# Reading a minibinder interface on a VbhA antitoxin domain

The target is an antitoxin VbhA domain-containing protein from Streptomyces, and the sequence used here may be just one domain of it.

Target sequence: MRIDLTDERLNALHWAAVAIDLKASRERRDMPLTSDELAVHERYQANARSHGFTDADVRDYHAQLTAV

Starting design, a 93-residue minibinder: SLELVKKELRELAEFVKKYLKKVKDPKEKKVVEEILKIIEEALKNDPSFLEQFERLSNAIQKNRKGASQEMKDFLTDVLSLLGKIFFNFKALQ

A model of the two together, with the target as the first chain:
């Protein structure tokens, strides 16, 4: 899957999915996100929503991003 | 400012260099070296930070497949830090 940061909609979806991946990774490592990192996580989710994506769309994209 | 973006890229390079010292597997070392090279090229006043951010994101995604969990966690950390730098860069546009 190719990442294109010039497409504003794909960009928003991409960073929202990265935020989900970071949160899951930090939970596995017992290193919960700091309050600043959680604020960034929520901002990325809001940004994806502003482009019409649901939280489920973001989770589906994250699953594609992390597939082996 | 662009100096803030460069400062953050230098910090990202240091994060990657620290991990490189810990990597034992030769294949994983090459992945980390590739990532570091892209960051260092971005710092050489390459006029297209957006292109370099895309290169880095795609290199990370390419190398995630088949990686150990430790390597996947490292790649996730790098990509997350890149996202912060990207949005600081976009704020300057």
């Amino acid at each position: 899957m190719r990442i294109d940061l010039t497409d504003e909609r794909l960009n928003a979806l991409h960073w929202a999915a990265v935020a989900i991946d970071l949160k899951a990774s930090r939970e596995r490592r017992d290193m919960p996100l700091t309050s600043d990192e959680l604020a960034v996580h929520e901002r990325y989710q809001a940004n994806a929503r502003s482009h019409g994506f649901t939280d489920a769309d973001v989770r589906d994209y994250h699953a594609q991003l992390t597939a082996v | 400012s662009l100096e803030l973006v460069k400062k953050e890229l230098r910090e990202l390079a240091e994060f990657v260099k620290k991990y490189l010292k810990k990597v034992k597997d030769p294949k994983e070392k090459k992945v980390v070296e590739e990532i570091l090279k892209i960051i260092e090229e971005a710092l050489k006043n390459d006029p297209s930070f957006l292109e370099q951010f895309e290169r880095l994101s795609n290199a990370i995604q390419k190398n995630r497949k088949g990686a150990s969990q430790e390597m996947k966690d490292f790649l996730t950390d790098v990509l997350s830090l890149l996202g912060k730098i990207f949005f600081n860069f976009k704020a300057l546009q």

The site combines the target's N-terminal loop, a helical face running from around Trp15 to Arg29, and its C-terminal end. The binder meets it mainly with helices 3 and 4.

All structures and effects here are computed predictions, and none comes from a binding experiment. Each step mutates the working design, meaning the best one so far, and is compared with it. Mutated positions always belong to the binder.

## 1. Phe86→Ile

Phe86→Ile is predicted to improve binding. On helix 4, the phenylalanine lies against target Leu5, Asn11 and Trp15, while isoleucine keeps only the hydrophobic partners, Leu5 and Trp15. Binder Lys90 gains a hydrogen bond to the target's Leu5 backbone, although helix 3 loses some contact with target Ile3 and Leu65. The smaller side chain may let this end of helix 4 settle more comfortably. Ile86 joins the working design.

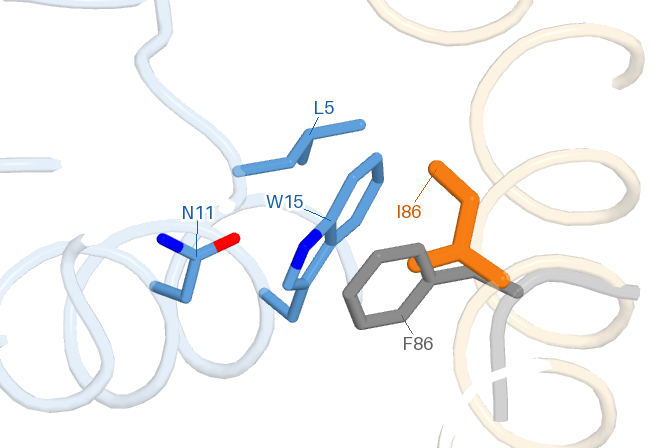
Phe86→Ile beside target Leu5, Asn11 and Trp15, with the old side chain in gray, the new one in orange and target residues in blue. Each close-up shows one of several predicted models, with close polar atoms joined by dashes; the text goes by what most predictions agree on, which may be fewer bonds.

## 2. Ser80→Ala

With Ser80→Ala, predicted binding is essentially unchanged. Both side chains rest against target Leu22 from the middle of helix 4, so the hydroxyl seems to contribute little. The working design keeps serine.

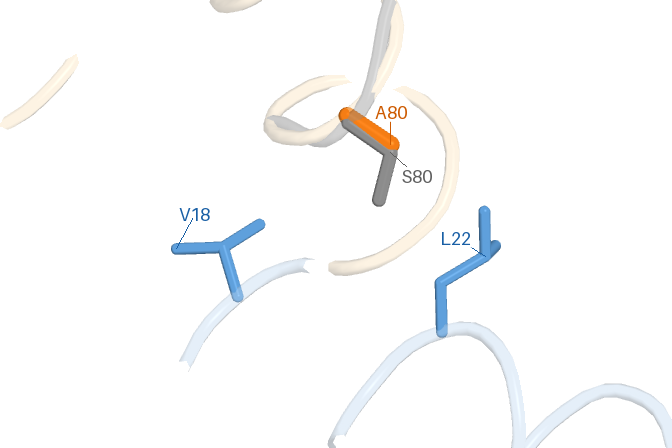
Ser80→Ala with target Val18 and Leu22.

## 3. Leu43→Ile

The predicted effect of Leu43→Ile is neutral. This position is on helix 2, and neither isomer makes lasting contact with the target, so there is little for the swap to alter at the interface. Leucine stays.

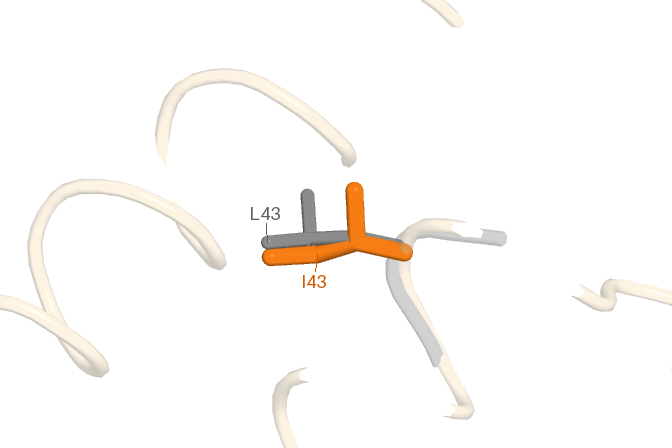
Leu43→Ile, with no target residue near enough to be drawn.

## 4. Ser80→Thr + Gly83→Ala + Lys90→Glu

Ser80→Thr + Gly83→Ala + Lys90→Glu is expected to give a much weaker binder. Thr80 still meets target Leu22, and Ala83 adds contact with target Trp15 and Tyr44. Glu90, however, gives up the lysine's hydrogen bond to the target's Leu5 backbone and its salt bridge with target Glu8. Binder Thr76 also loses target Asp21.

Reversing the charge near a glutamate is a plausible cause, but this combination cannot separate the mutations. None is kept.

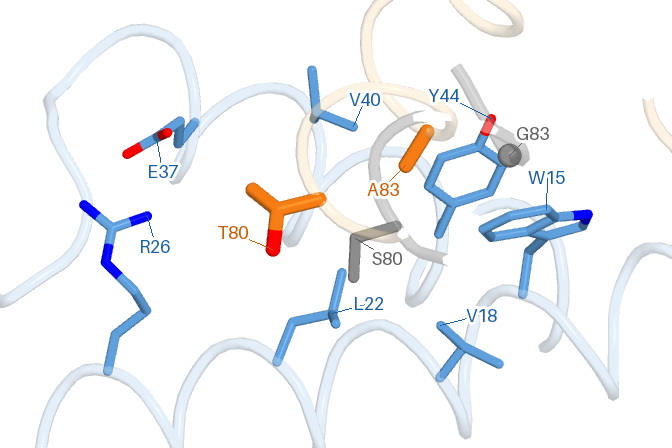
Ser80→Thr and Gly83→Ala among target residues including Trp15, Leu22 and Tyr44.

## 5. Asp73→Glu

Asp73→Glu is predicted to impair binding. The aspartate, early in helix 4, hydrogen-bonds to target Ser25, forms a salt bridge with Arg28 and leans on Arg29. Glutamate retains only the Arg29 contact. Since the charge is the same, the likely problem is reach: an extra methylene moves the carboxylate out of register with its partners. Asp73 remains.

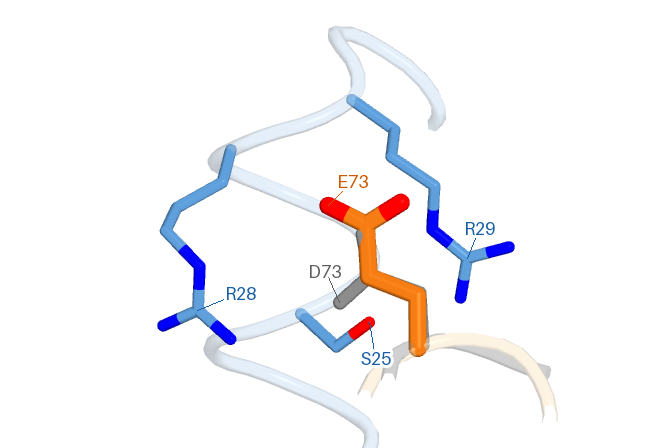
Asp73→Glu facing target Ser25, Arg28 and Arg29.

## 6. Ile86→Leu

For Ile86→Leu, the predicted effect is negative. Leucine touches the same target residues, Leu5 and Trp15, but the salt bridge between binder Lys90 and target Glu8 disappears. Isoleucine branches closer to the backbone than leucine or phenylalanine, and that shape may better position the neighboring turn of helix. The working design retains it.

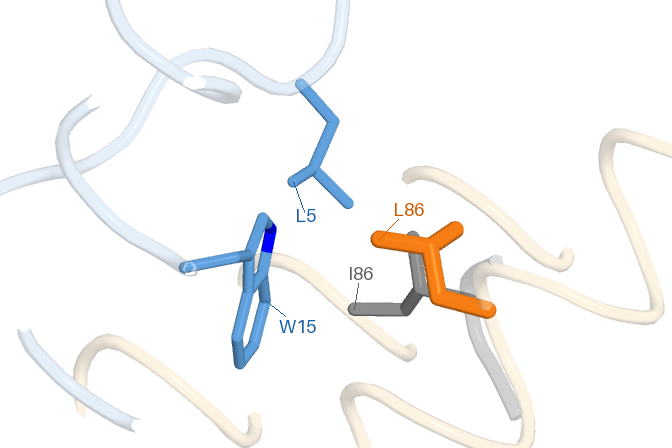
Ile86→Leu against target Leu5 and Trp15.

## 7. Gly83→Phe

Gly83→Phe is predicted to impair binding severely. Glycine only grazes target Trp15 and Tyr44, whereas the new ring presses on His14, Trp15 and Val18. Meanwhile, binder Leu79 loses target Trp15, and binder Lys90 loses its salt bridge with target Glu8. The ring probably needs more room than this spot offers, so it gains contacts by displacing others. Glycine stays.

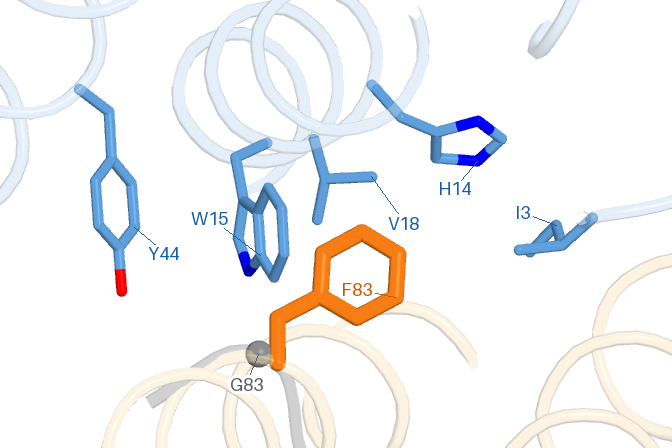
Gly83→Phe with nearby target residues including His14, Trp15 and Val18.

## 8. Asp73→Ile + Leu79→Phe + Lys84→Arg

The predicted effect of Asp73→Ile + Leu79→Phe + Lys84→Arg is strongly negative. The variant has no reliable modelled placement, so only the old contacts offer clues. Isoleucine cannot reproduce Asp73's polar bonds to target Ser25 and Arg28, and phenylalanine adds bulk where Leu79 meets target Trp15 and Val18. Lys84 had only brushed target Tyr44. The cause stays unresolved, and the set is dropped.

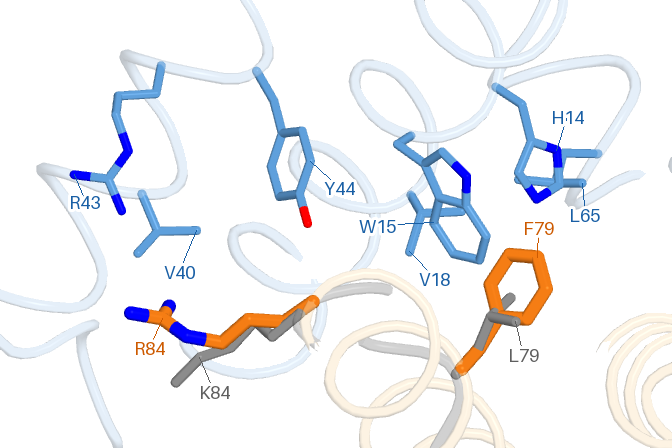
Leu79→Phe and Lys84→Arg, laid onto the earlier design's pose, near target residues including Trp15, Val18 and Tyr44.

## 9. Asp73→Trp

Asp73→Trp is expected to make a far weaker binder. Like glutamate, tryptophan touches target Arg29 but loses the bonds to Ser25 and Arg28. It also removes the negative charge beside these arginines, which may be why the penalty is larger than in step 5. Aspartate is retained.

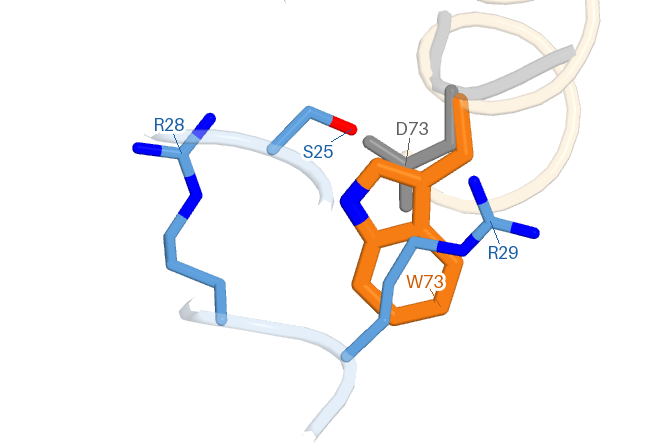
Asp73→Trp next to target Ser25, Arg28 and Arg29.

## 10. Lys65→Ala + Asp73→Ala + Lys90→Ala

Lys65→Ala + Asp73→Ala + Lys90→Ala is predicted to impair binding sharply. No dependable arrangement of the complex emerges. In the working design, loop residue Lys65 lies against target Val68, while Asp73 and Lys90 form salt bridges to target Arg28 and Glu8. Removing polar anchors at both ends of helix 4 could explain the result, though the individual costs are unknown. All three original residues stay.

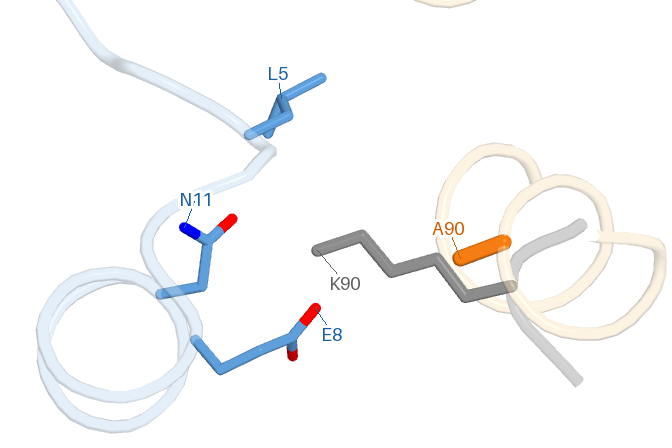
Lys90→Ala, laid onto the earlier design's pose, with target Leu5, Glu8 and Asn11.

## 11. Lys90→Trp

Lys90→Trp has a negative predicted effect. The lysine's flexible, positively charged side chain reaches both the target's Leu5 backbone and Glu8. Tryptophan loses both interactions and merely skims Leu5. With position 90 changed alone, this suggests that the lysine's polar bonds are worth more than aromatic surface here. Lys90 is kept.

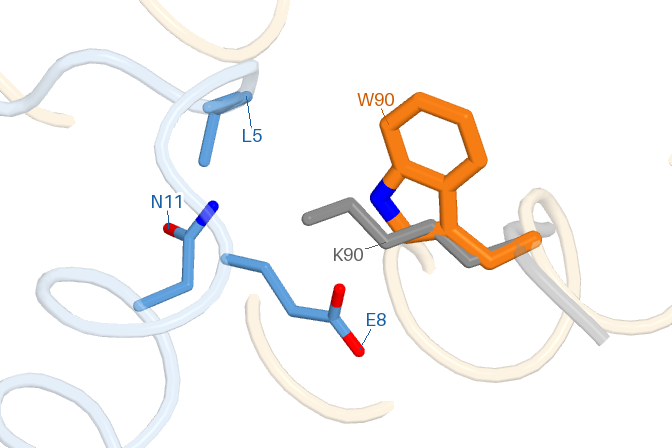
Lys90→Trp near target Leu5, Glu8 and Asn11.

## 12. Gln61→Ile

Gln61→Ile is expected to produce a stronger binder. By this point the glutamine on helix 3 hardly touches target Leu65. Isoleucine nestles against target Met1, Ile3 and Leu65, where the two ends of the target chain come together. A nonpolar side chain plausibly suits this greasy patch better than an amide does. Ile61 is carried forward.

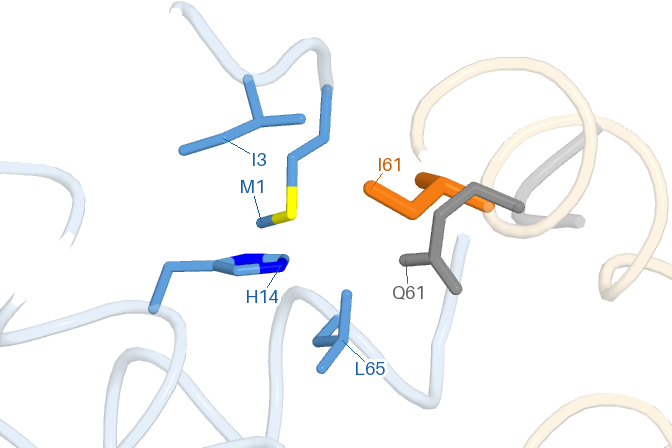
Gln61→Ile among target Met1, Ile3, His14 and Leu65.

## 13. Glu54→Arg

The predicted effect of Glu54→Arg is heavily negative. The glutamate on helix 3 sits near target Asp4, so a positive charge might look attractive. But it also lies along target Ile3, Asp4 and Leu5 and hydrogen-bonds to the Leu5 backbone. Arginine holds no stable contact, and binder Asn58 and Ile61 lose target Arg2 and Ile3, respectively.

Gripping the N-terminal loop apparently outweighs the cost of neighboring like charges. Glu54 stays.

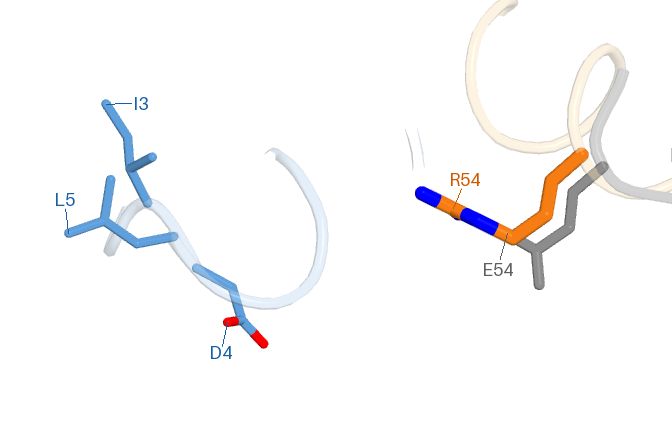
Glu54→Arg alongside target Ile3, Asp4 and Leu5.

## 14. Asn45→Asp + Ser57→Val + Leu79→Ser

Asn45→Asp + Ser57→Val + Leu79→Ser is predicted to improve binding. Loop position 45 has no persistent target contact before or after. On helix 3, Val57 sits against target Ile3 and Trp15, which serine only grazed, and binder Asn58 regains contact with Ile3. Ser79 largely gives up the leucine's packing on target Trp15 and Val18.

The added hydrophobic contact at 57 is an appealing explanation, but no variant isolates it. All three mutations enter the working design.

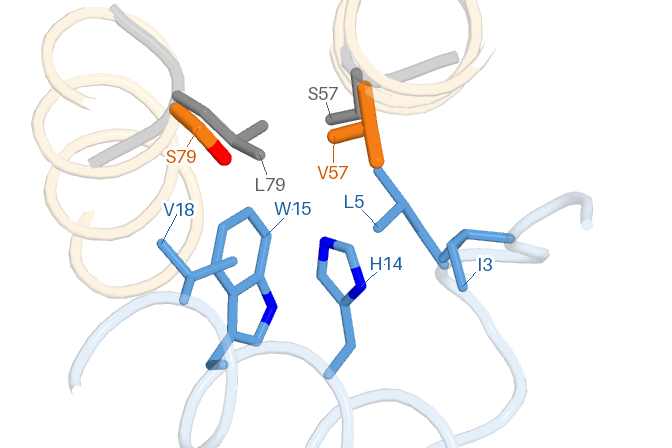
Ser57→Val and Leu79→Ser with target residues including Ile3, Trp15 and Val18.

## 15. Leu50→Met + Arg64→Tyr + Gln69→Tyr

With Leu50→Met + Arg64→Tyr + Gln69→Tyr, the design is expected to be a much weaker binder. Met50 preserves the contact with target Leu5, and Tyr69 loses a marginal one with Arg28. At the end of helix 3, Tyr64 still touches target Thr66 but loses the bond to its backbone, and the salt bridge to Asp21 becomes a hydrogen bond.

Binder Asn58, Ile61 and Lys65 also shed contacts. Losing the arginine may loosen this region, although the blame could be shared. The mutations are discarded.

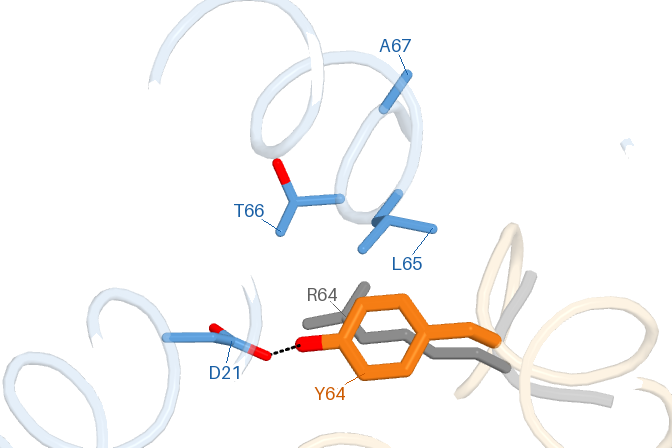
Arg64→Tyr with target Asp21, Leu65, Thr66 and Ala67.

## 16. Phe53→Trp + Lys72→Asn + Lys90→Arg

Phe53→Trp + Lys72→Asn + Lys90→Arg has a strongly negative predicted effect. Either ring at 53 just brushes target Leu5, and Asn72 loses a faint contact with target Val68. Arg90 keeps the bond to the target's Leu5 backbone but misses Glu8, despite its positive charge. Binder Arg64 also lets go of target Thr66. These losses may add up, but cannot be pinned on one mutation. The working design is unchanged.

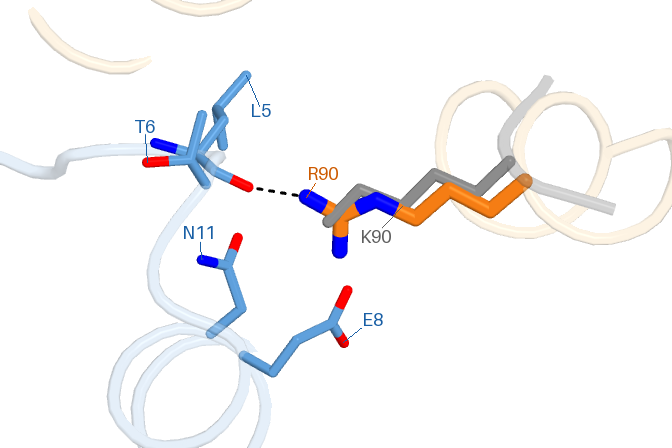
Lys90→Arg near target Leu5, Thr6, Glu8 and Asn11.

## 17. Phe53→Tyr + Gly66→Met + Asp77→Trp

Phe53→Tyr + Gly66→Met + Asp77→Trp is predicted to impair binding greatly. The complex cannot be placed with confidence. Previously, Phe53 and loop residue Gly66 only skimmed target Leu5 and Val68, while Asp77 formed a salt bridge with target Arg29. Tryptophan cannot supply that charge, and replacing glycine could strain the loop, but both explanations are tentative. None of the three is adopted.

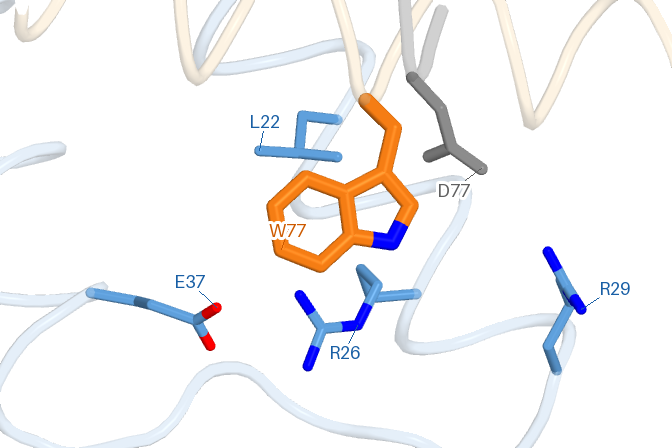
Asp77→Trp with target Leu22, Arg26, Arg29 and Glu37.

## 18. Leu50→Val + Gly83→Ala + Ile86→Val

Leu50→Val + Gly83→Ala + Ile86→Val leaves predicted binding about where it was. Both valines retreat from target Leu5, though Val86 keeps Trp15. Ala83 meets target Trp15 and Tyr44, and binder Leu82 and Phe87 also pick up Trp15. Binder Arg64 loses its salt bridge with target Asp21.

Gains and losses may cancel. In this setting, at least, position 83 appears to have room for a methyl group. The working design stays as it is.

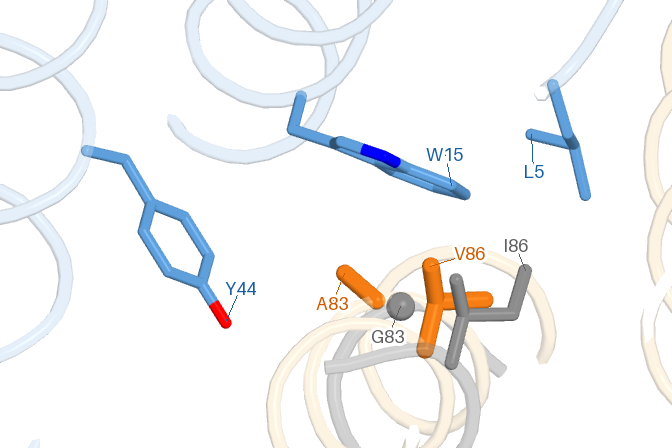
Gly83→Ala and Ile86→Val beside target Leu5, Trp15 and Tyr44.

## 19. Lys84→Leu

The predicted effect of Lys84→Leu is negligible. Lysine grazes target Tyr44, and leucine comes only lightly into contact with Val40 and Tyr44. Binder Lys90 gains a hydrogen bond to target Asn11, with no evident net benefit. Position 84 seems too peripheral for added hydrophobicity to matter, and lysine stays.

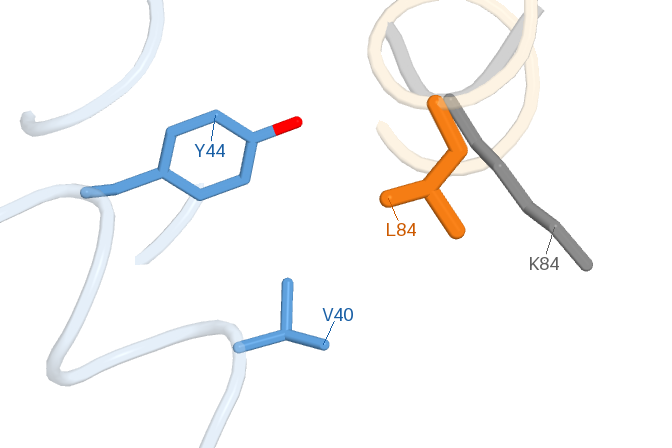
Lys84→Leu near target Val40 and Tyr44.

## The final design

The best design overall comes from step 14 and carries Asn45→Asp + Ser57→Val + Gln61→Ile + Leu79→Ser + Phe86→Ile. It is expected to be a much stronger binder than the start, and its interface is modelled with confidence.

Final sequence: SLELVKKELRELAEFVKKYLKKVKDPKEKKVVEEILKIIEEALKDDPSFLEQFERLVNAIIKNRKGASQEMKDFLTDVSSLLGKIIFNFKALQ

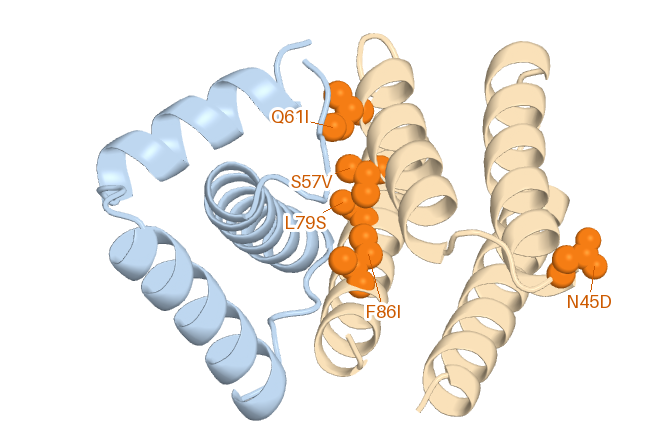
The whole final complex, with the target in pale blue, the binder in pale orange and side chains that differ from the start as orange spheres.

## What this target wants from a binder

The predictions favor compact, branched hydrophobic side chains on the target's nonpolar patches. Binder Ile61 covers target Met1, Ile3, His14 and Leu65, and binder Ile86 covers target Leu5 and Trp15. Each is supported by a single mutation. Val57, against target Ile3 and Trp15, fits the pattern but is supported only in combination.

Around that core, they favor polar side chains with the right reach: Asp73 for target Ser25 and Arg28, Lys90 for target Glu8 and the Leu5 backbone, and Glu54 for that same backbone. Binder Arg64 and Thr76 engage target Asp21, and Asp77 pairs with target Arg29, though their separate contributions are untested. Serine or alanine serves at binder position 80, while position 84 accepts lysine or leucine.

The predictions argue against a large ring at 83, aromatic replacements for the anchors at 73 and 90, and reversing the charge at 54. Even Asp73→Glu and Ile86→Leu reduce predicted binding, so side-chain length and branching deserve as much attention as charge and hydrophobicity.